# Reading a minibinder's interface with intracellular septation protein A

The binder covers a surface of intracellular septation protein A, from Gammaproteobacteria, made up of an exposed strand edge, a neighbouring helix and nearby loops. The 69-residue minibinder pairs its first strand with that edge and lays its first helix alongside.

Target sequence: MSTNMVVYINDSRRIEFDRGSSLPGQVRHRLEALDLELARGVELPQGRIDTPTTEQKAHFAIEQLLNQLTREAGDSAVASLWCAYVATRLPALAAIRVAETAEGFEVDLQFD

Starting binder: MPRRVRYVLRIRDGDGELALIFEADPDRREMTLTIYPSDMPLARAIAEEFEALMRRLSDEYRVRVIREN

All structures and effects on binding described here come from computation, not experiment. Each variant makes a substitution in the reference, meaning the best binder so far.

## 1. I46L

Q: Is a gain, a loss or no change predicted from I46L?

A: A large gain, and this variant becomes the reference. Both isoleucine and leucine rest against target H59 from the binder's helix, while binder R10 picks up contact with target Q110. Leucine's different branching may fit better, but the contacts hardly explain so large an effect.

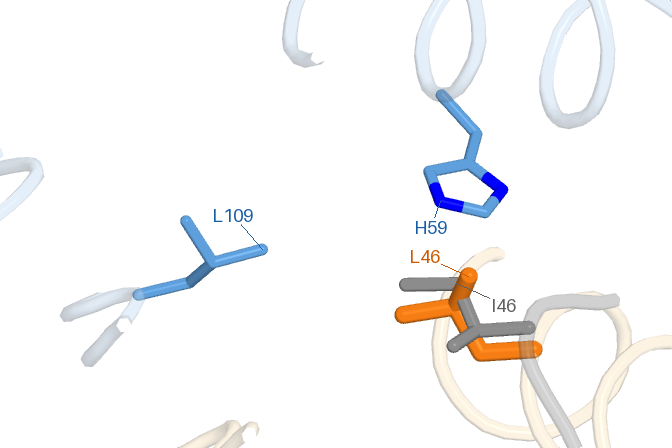
I46L beside target H59 and L109, with the old side chain gray, the new one orange and target residues blue. Here and below, any dashes link polar atoms that lie close in one sampled model; the text counts only contacts that most of the models share.

## 2. E49I

Q: How is E49I expected to change affinity?

A: It probably lowers it sharply. In the binder's helix, E49 lies against target Q46 and H59 and hydrogen-bonds to the histidine. Isoleucine cannot make that bond, which may be why no reliable binding arrangement emerges.

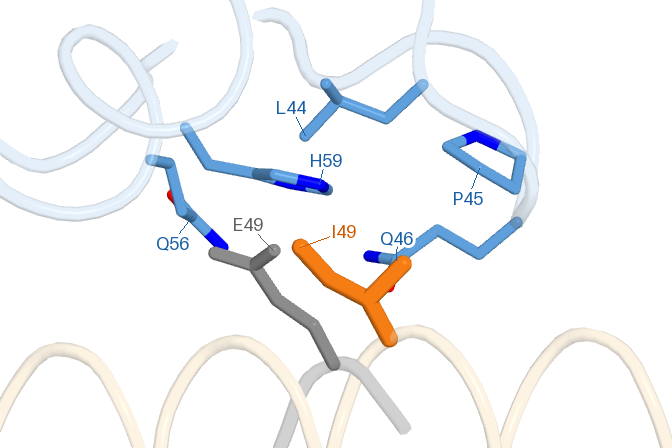
E49I with target L44, P45, Q46, Q56 and H59.

## 3. L9S

Q: Before I order L9S, is it predicted to hurt binding?

A: Yes, severely. L9 projects from the binder's strand onto target L109 and F111. With serine, the binder cannot be placed with confidence. A small polar side chain probably leaves this hydrophobic patch poorly covered.

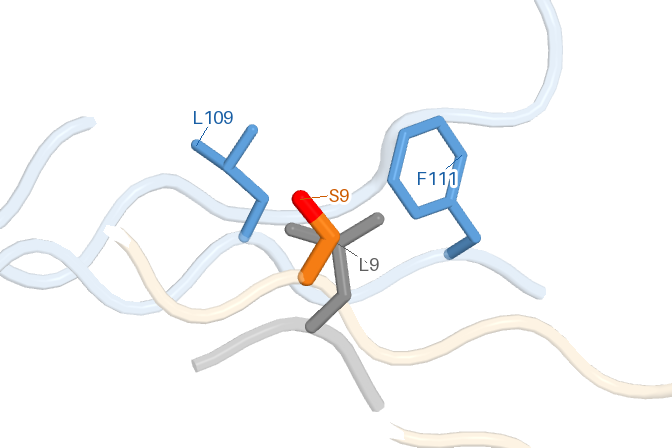
L9S with target L109 and F111.

## 4. L9W

Q: Does L9W help or hurt modelled binding?

A: It hurts greatly. Tryptophan keeps contact with target L109 but trades target F111 for H59 and V107. The binder shifts, and its R4 loses backbone hydrogen bonds to target E103 and F105. Taken with serine, this suggests that the site suits a hydrophobic side chain of moderate size.

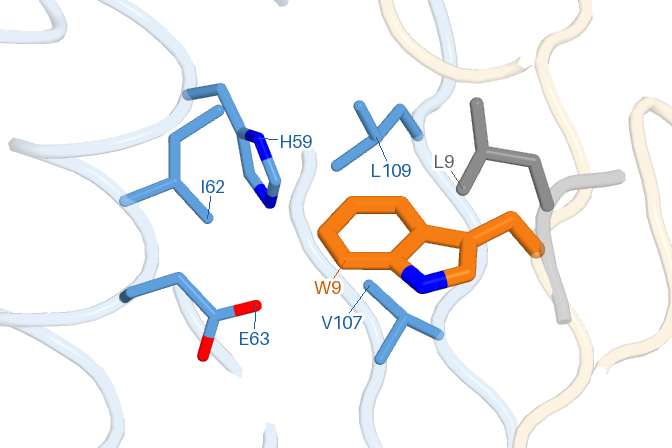
L9W with target H59, V107 and L109, the old binder overlaid on the new pose.

## 5. L42F

Q: Is predicted binding gained or reduced with L42F?

A: Gained, so L42F joins I46L in the reference. Leucine at this helix position touches target E55 and F111. Phenylalanine keeps both and also reaches target H59, L90 and L109, apparently filling more of the pocket between the target's helix and strand.

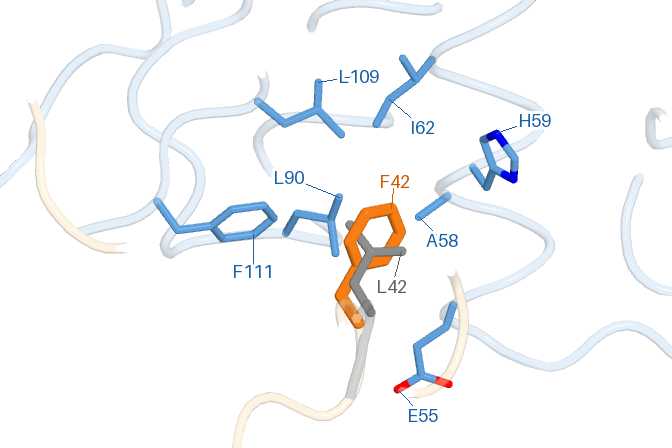
L42F among target E55, H59, L90, L109 and F111.

## 6. F42N

Q: Could you say whether F42N is favourable for predicted binding?

A: No, it is strongly unfavourable. Binder F42 sits among target E55, H59, L90, L109 and F111, whereas the asparagine variant yields no trustworthy complex. A short polar amide is probably a poor match for this largely nonpolar pocket.

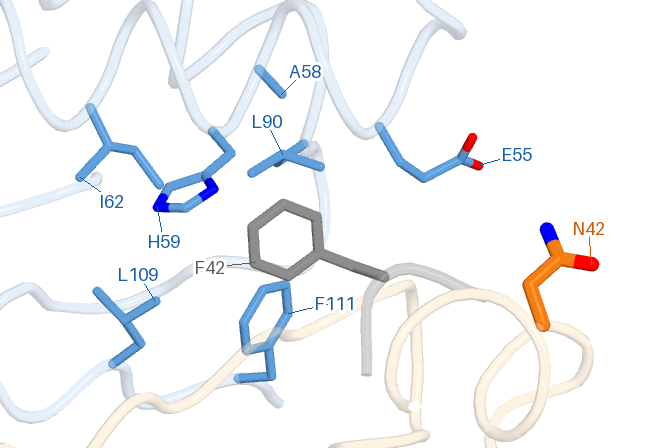
F42N overlaid on the earlier pose, with target E55, H59, L90, L109 and F111.

## 7. F42W

Q: Gain, loss or no change in computed binding from F42W?

A: A large loss. Phenylalanine's pocket contacts give way to an uncertain placement of the binder. Tryptophan is also aromatic, so the likely problem is the size or shape of its double ring.

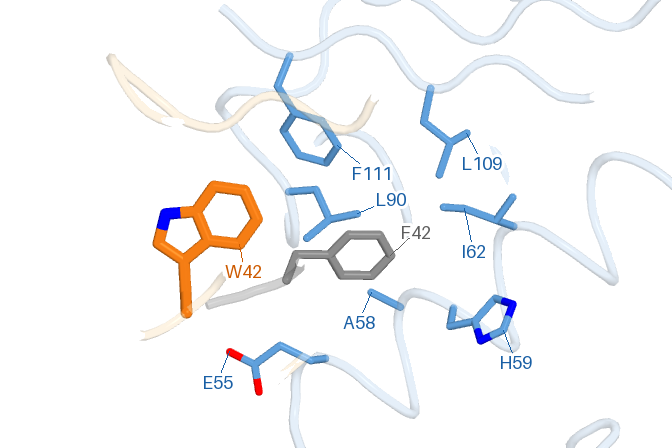
F42W overlaid on the earlier pose, with target A58, H59, I62, L90 and F111.

## 8. F42V

Q: What does F42V do to predicted affinity?

A: It lowers it substantially. Valine still touches target E55 and F111 but no longer reaches H59, L90 or L109. A new contact between binder E49 and target L44 does not compensate. Valine is hydrophobic but seems too short for the pocket.

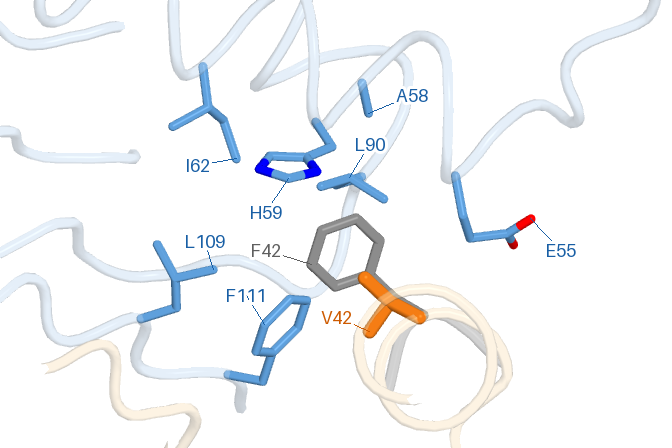
F42V among target E55, H59, L90, L109 and F111.

## 9. L46F

Q: Before L46F goes on the order sheet, is it expected to hurt binding?

A: Yes, predicted binding suffers. The ring keeps leucine's contact with target H59 and adds target L109, which binder L9 now touches too. However, binder E49 exchanges its hydrogen bond to target H59 for bonds to target Q46 and Q56. The extra bulk may disturb the surrounding fit.

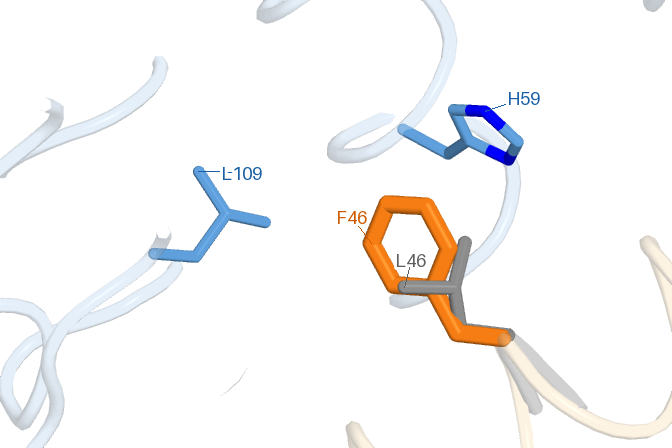
L46F with target H59 and L109.

## 10. L53K

Q: Is L53K predicted to help or hurt?

A: It hurts. L53, on the binder's helix, leans on target loop residues P45 and Q46, which lysine only grazes. Binder R10 also stops packing against target D108. Leucine probably covers the nonpolar proline ring better than a flexible, charged chain does.

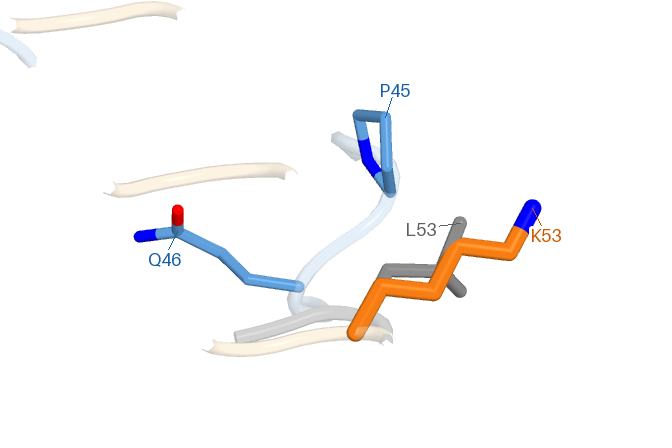
L53K with target P45 and Q46.

## 11. V5E

Q: Is modelled binding gained or reduced with V5E?

A: Greatly reduced. V5, in the loop before the binder's first strand, only brushes target F105, yet glutamate leaves no dependable binding arrangement. That light contact explains little, though a charge may be poorly tolerated near this aromatic residue.

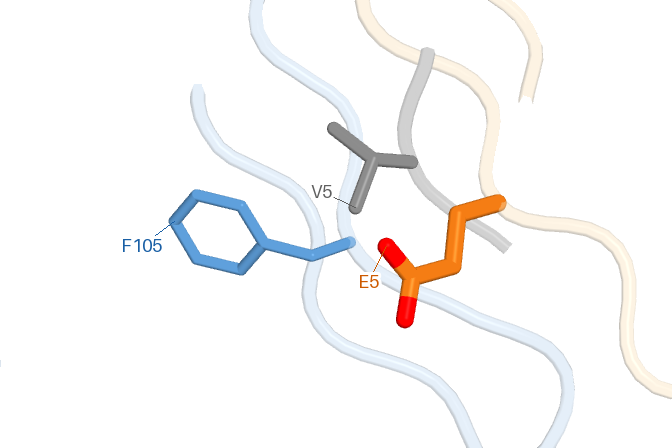
V5E overlaid on the earlier pose, with target F105.

## 12. A52G

Q: May I ask whether A52G is predicted to be favourable?

A: It is about neutral, and the reference keeps alanine. A52, on the binder's helix, sits against target Q46, which glycine scarcely reaches. Binder L53 and R56 also lose interactions with that glutamine, while binder E49 gains contact with target L44. These changes may offset each other or simply matter little.

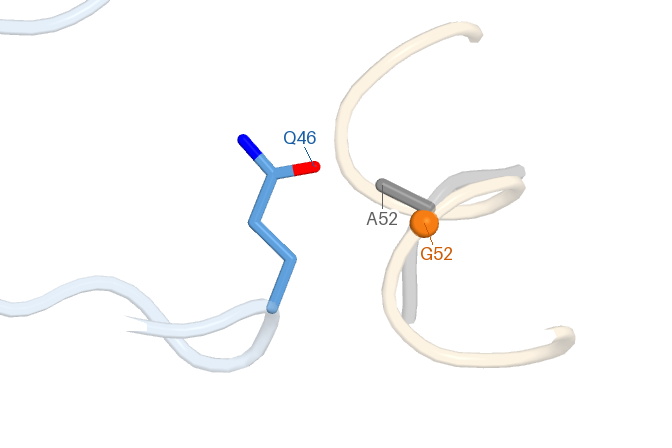
A52G with target Q46.

## 13. R12H

Q: Should we expect a gain, a loss or no change from R12H?

A: Essentially no change is predicted, so R12 stays. At this binder strand position, both residues make a backbone hydrogen bond with the backbone of target F111. That bond needs no particular side chain, which probably explains the tolerance.

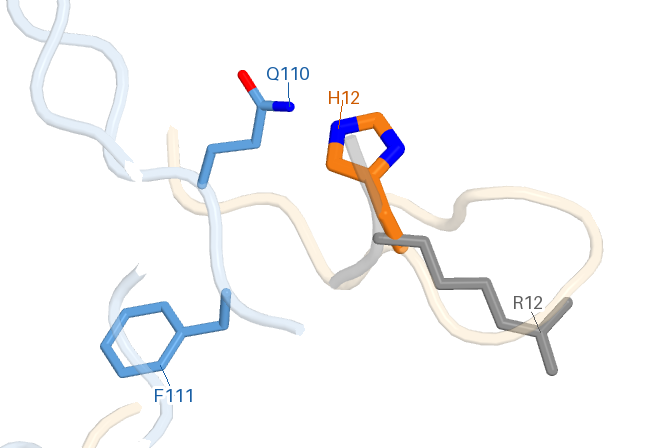
R12H with target Q110 and F111.

## 14. V5G

Q: How does V5G change expected affinity?

A: It probably raises it, and V5G joins I46L/L42F in the reference. Valine's light touch on target F105 becomes an equally light one on target E103 and G104, and the strand pairing slides. Binder R6 gains a backbone bond to target E103 and loses one to V107. Binder V8 takes over the backbone bond to target F105 that binder R4 gives up, and replaces binder R6 in packing against target E106.

Glycine's flexibility may let the strand settle into this alignment. A similar slide accompanies L9W, so shifting alone does not ensure a benefit.

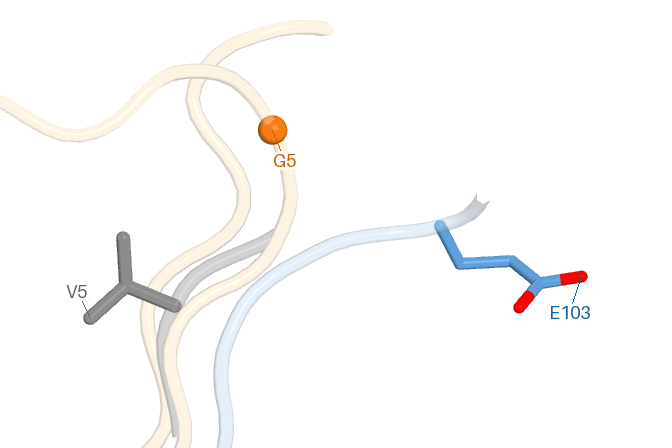
V5G with target E103, the old binder overlaid on the new pose.

## 15. G16Q

Q: Before I order G16Q, does it hurt computed binding?

A: Yes, badly. G16, in the loop after the binder's first strand, only skims target Q110, and the glutamine variant has no convincing placement. The contact does not explain this. The loop may need a backbone shape that glycine adopts most easily.

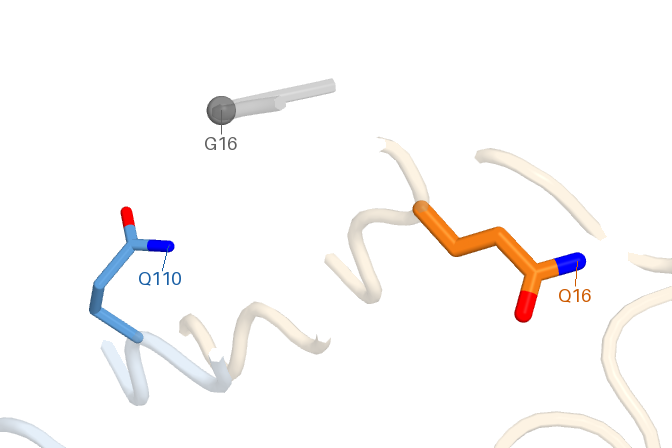
G16Q overlaid on the earlier pose, with target Q110.

## 16. L46F

Q: With V5G in the reference, does L46F help or hurt predicted binding?

A: It hurts, this time greatly. Phenylalanine again keeps target H59 and adds target L109, which binder L9 also meets. Here binder G14 loses its backbone hydrogen bond to target D112. In both backgrounds, added packing comes with a disrupted bond elsewhere, suggesting that the ring is too bulky.

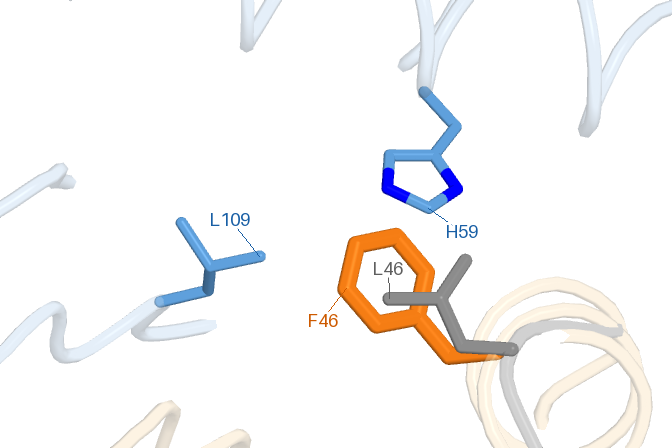
L46F beside target H59 and L109.

## 17. R3G

Q: Is binding predicted to be gained or reduced with R3G?

A: Neither; it is about unchanged, and R3 stays. In the binder's opening loop, R3 hydrogen-bonds to target N67 and lies against target F105. Glycine makes no lasting contact, but binder P2 now meets that phenylalanine, perhaps making up the difference.

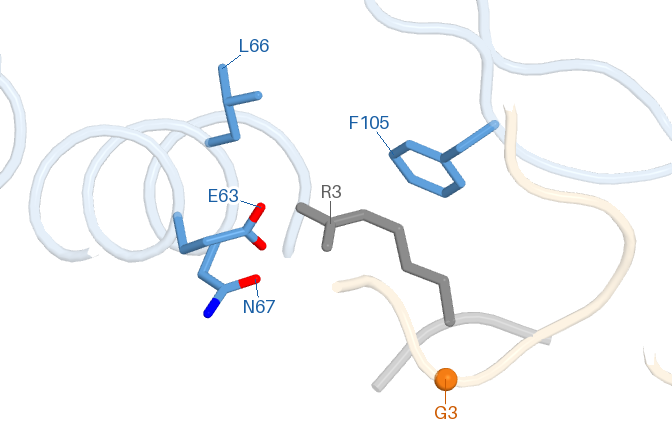
R3G with target E63, L66, N67 and F105.

## What this target wants from a binder

The best design is V5G/L42F/I46L, with a confidently modelled interface and far better predicted binding than the start.

Final binder: MPRRGRYVLRIRDGDGELALIFEADPDRREMTLTIYPSDMPFARALAEEFEALMRRLSDEYRVRVIREN

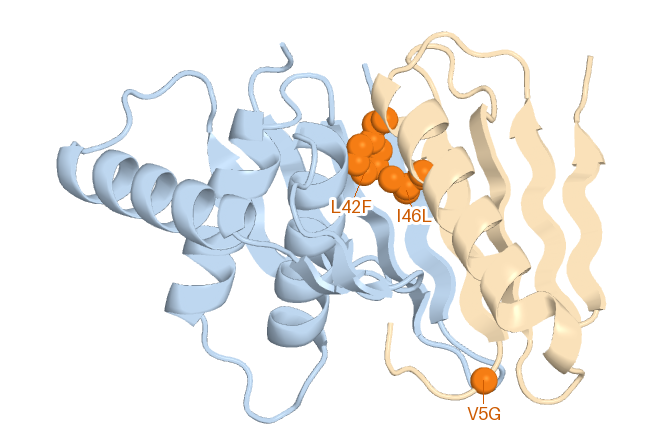
The final complex, with the target pale blue, the binder pale orange and the side chains that differ from the start as orange spheres.

The predictions favour a binder strand and adjoining loop whose backbone, through R6, V8, R10, R12 and G14, pairs with the target from E103 to D112. The arginines add salt bridges to target E106 and D108, although histidine is tolerated at position 12 in the earlier alignment. Binder position 9 prefers leucine to serine or tryptophan. Glycine is favoured at flanking positions 5 and 16, where glutamate and glutamine, respectively, are best avoided.

On the binder's helix, the predictions favour phenylalanine at 42, in the pocket lined by target E55, A58, H59, I62, L90 and F111. Leucine does less well there, and valine, asparagine and tryptophan do far worse. Beside target H59, binder position 46 prefers leucine to isoleucine or phenylalanine, and 49 prefers a hydrogen-bonding glutamate to isoleucine. Against target P45 and Q46, binder position 53 prefers leucine to lysine. Binder positions 3 and 52 are more forgiving, but at the hydrophobic core of the interface the predictions favour a close match in size and shape, avoiding both small polar side chains and excess bulk.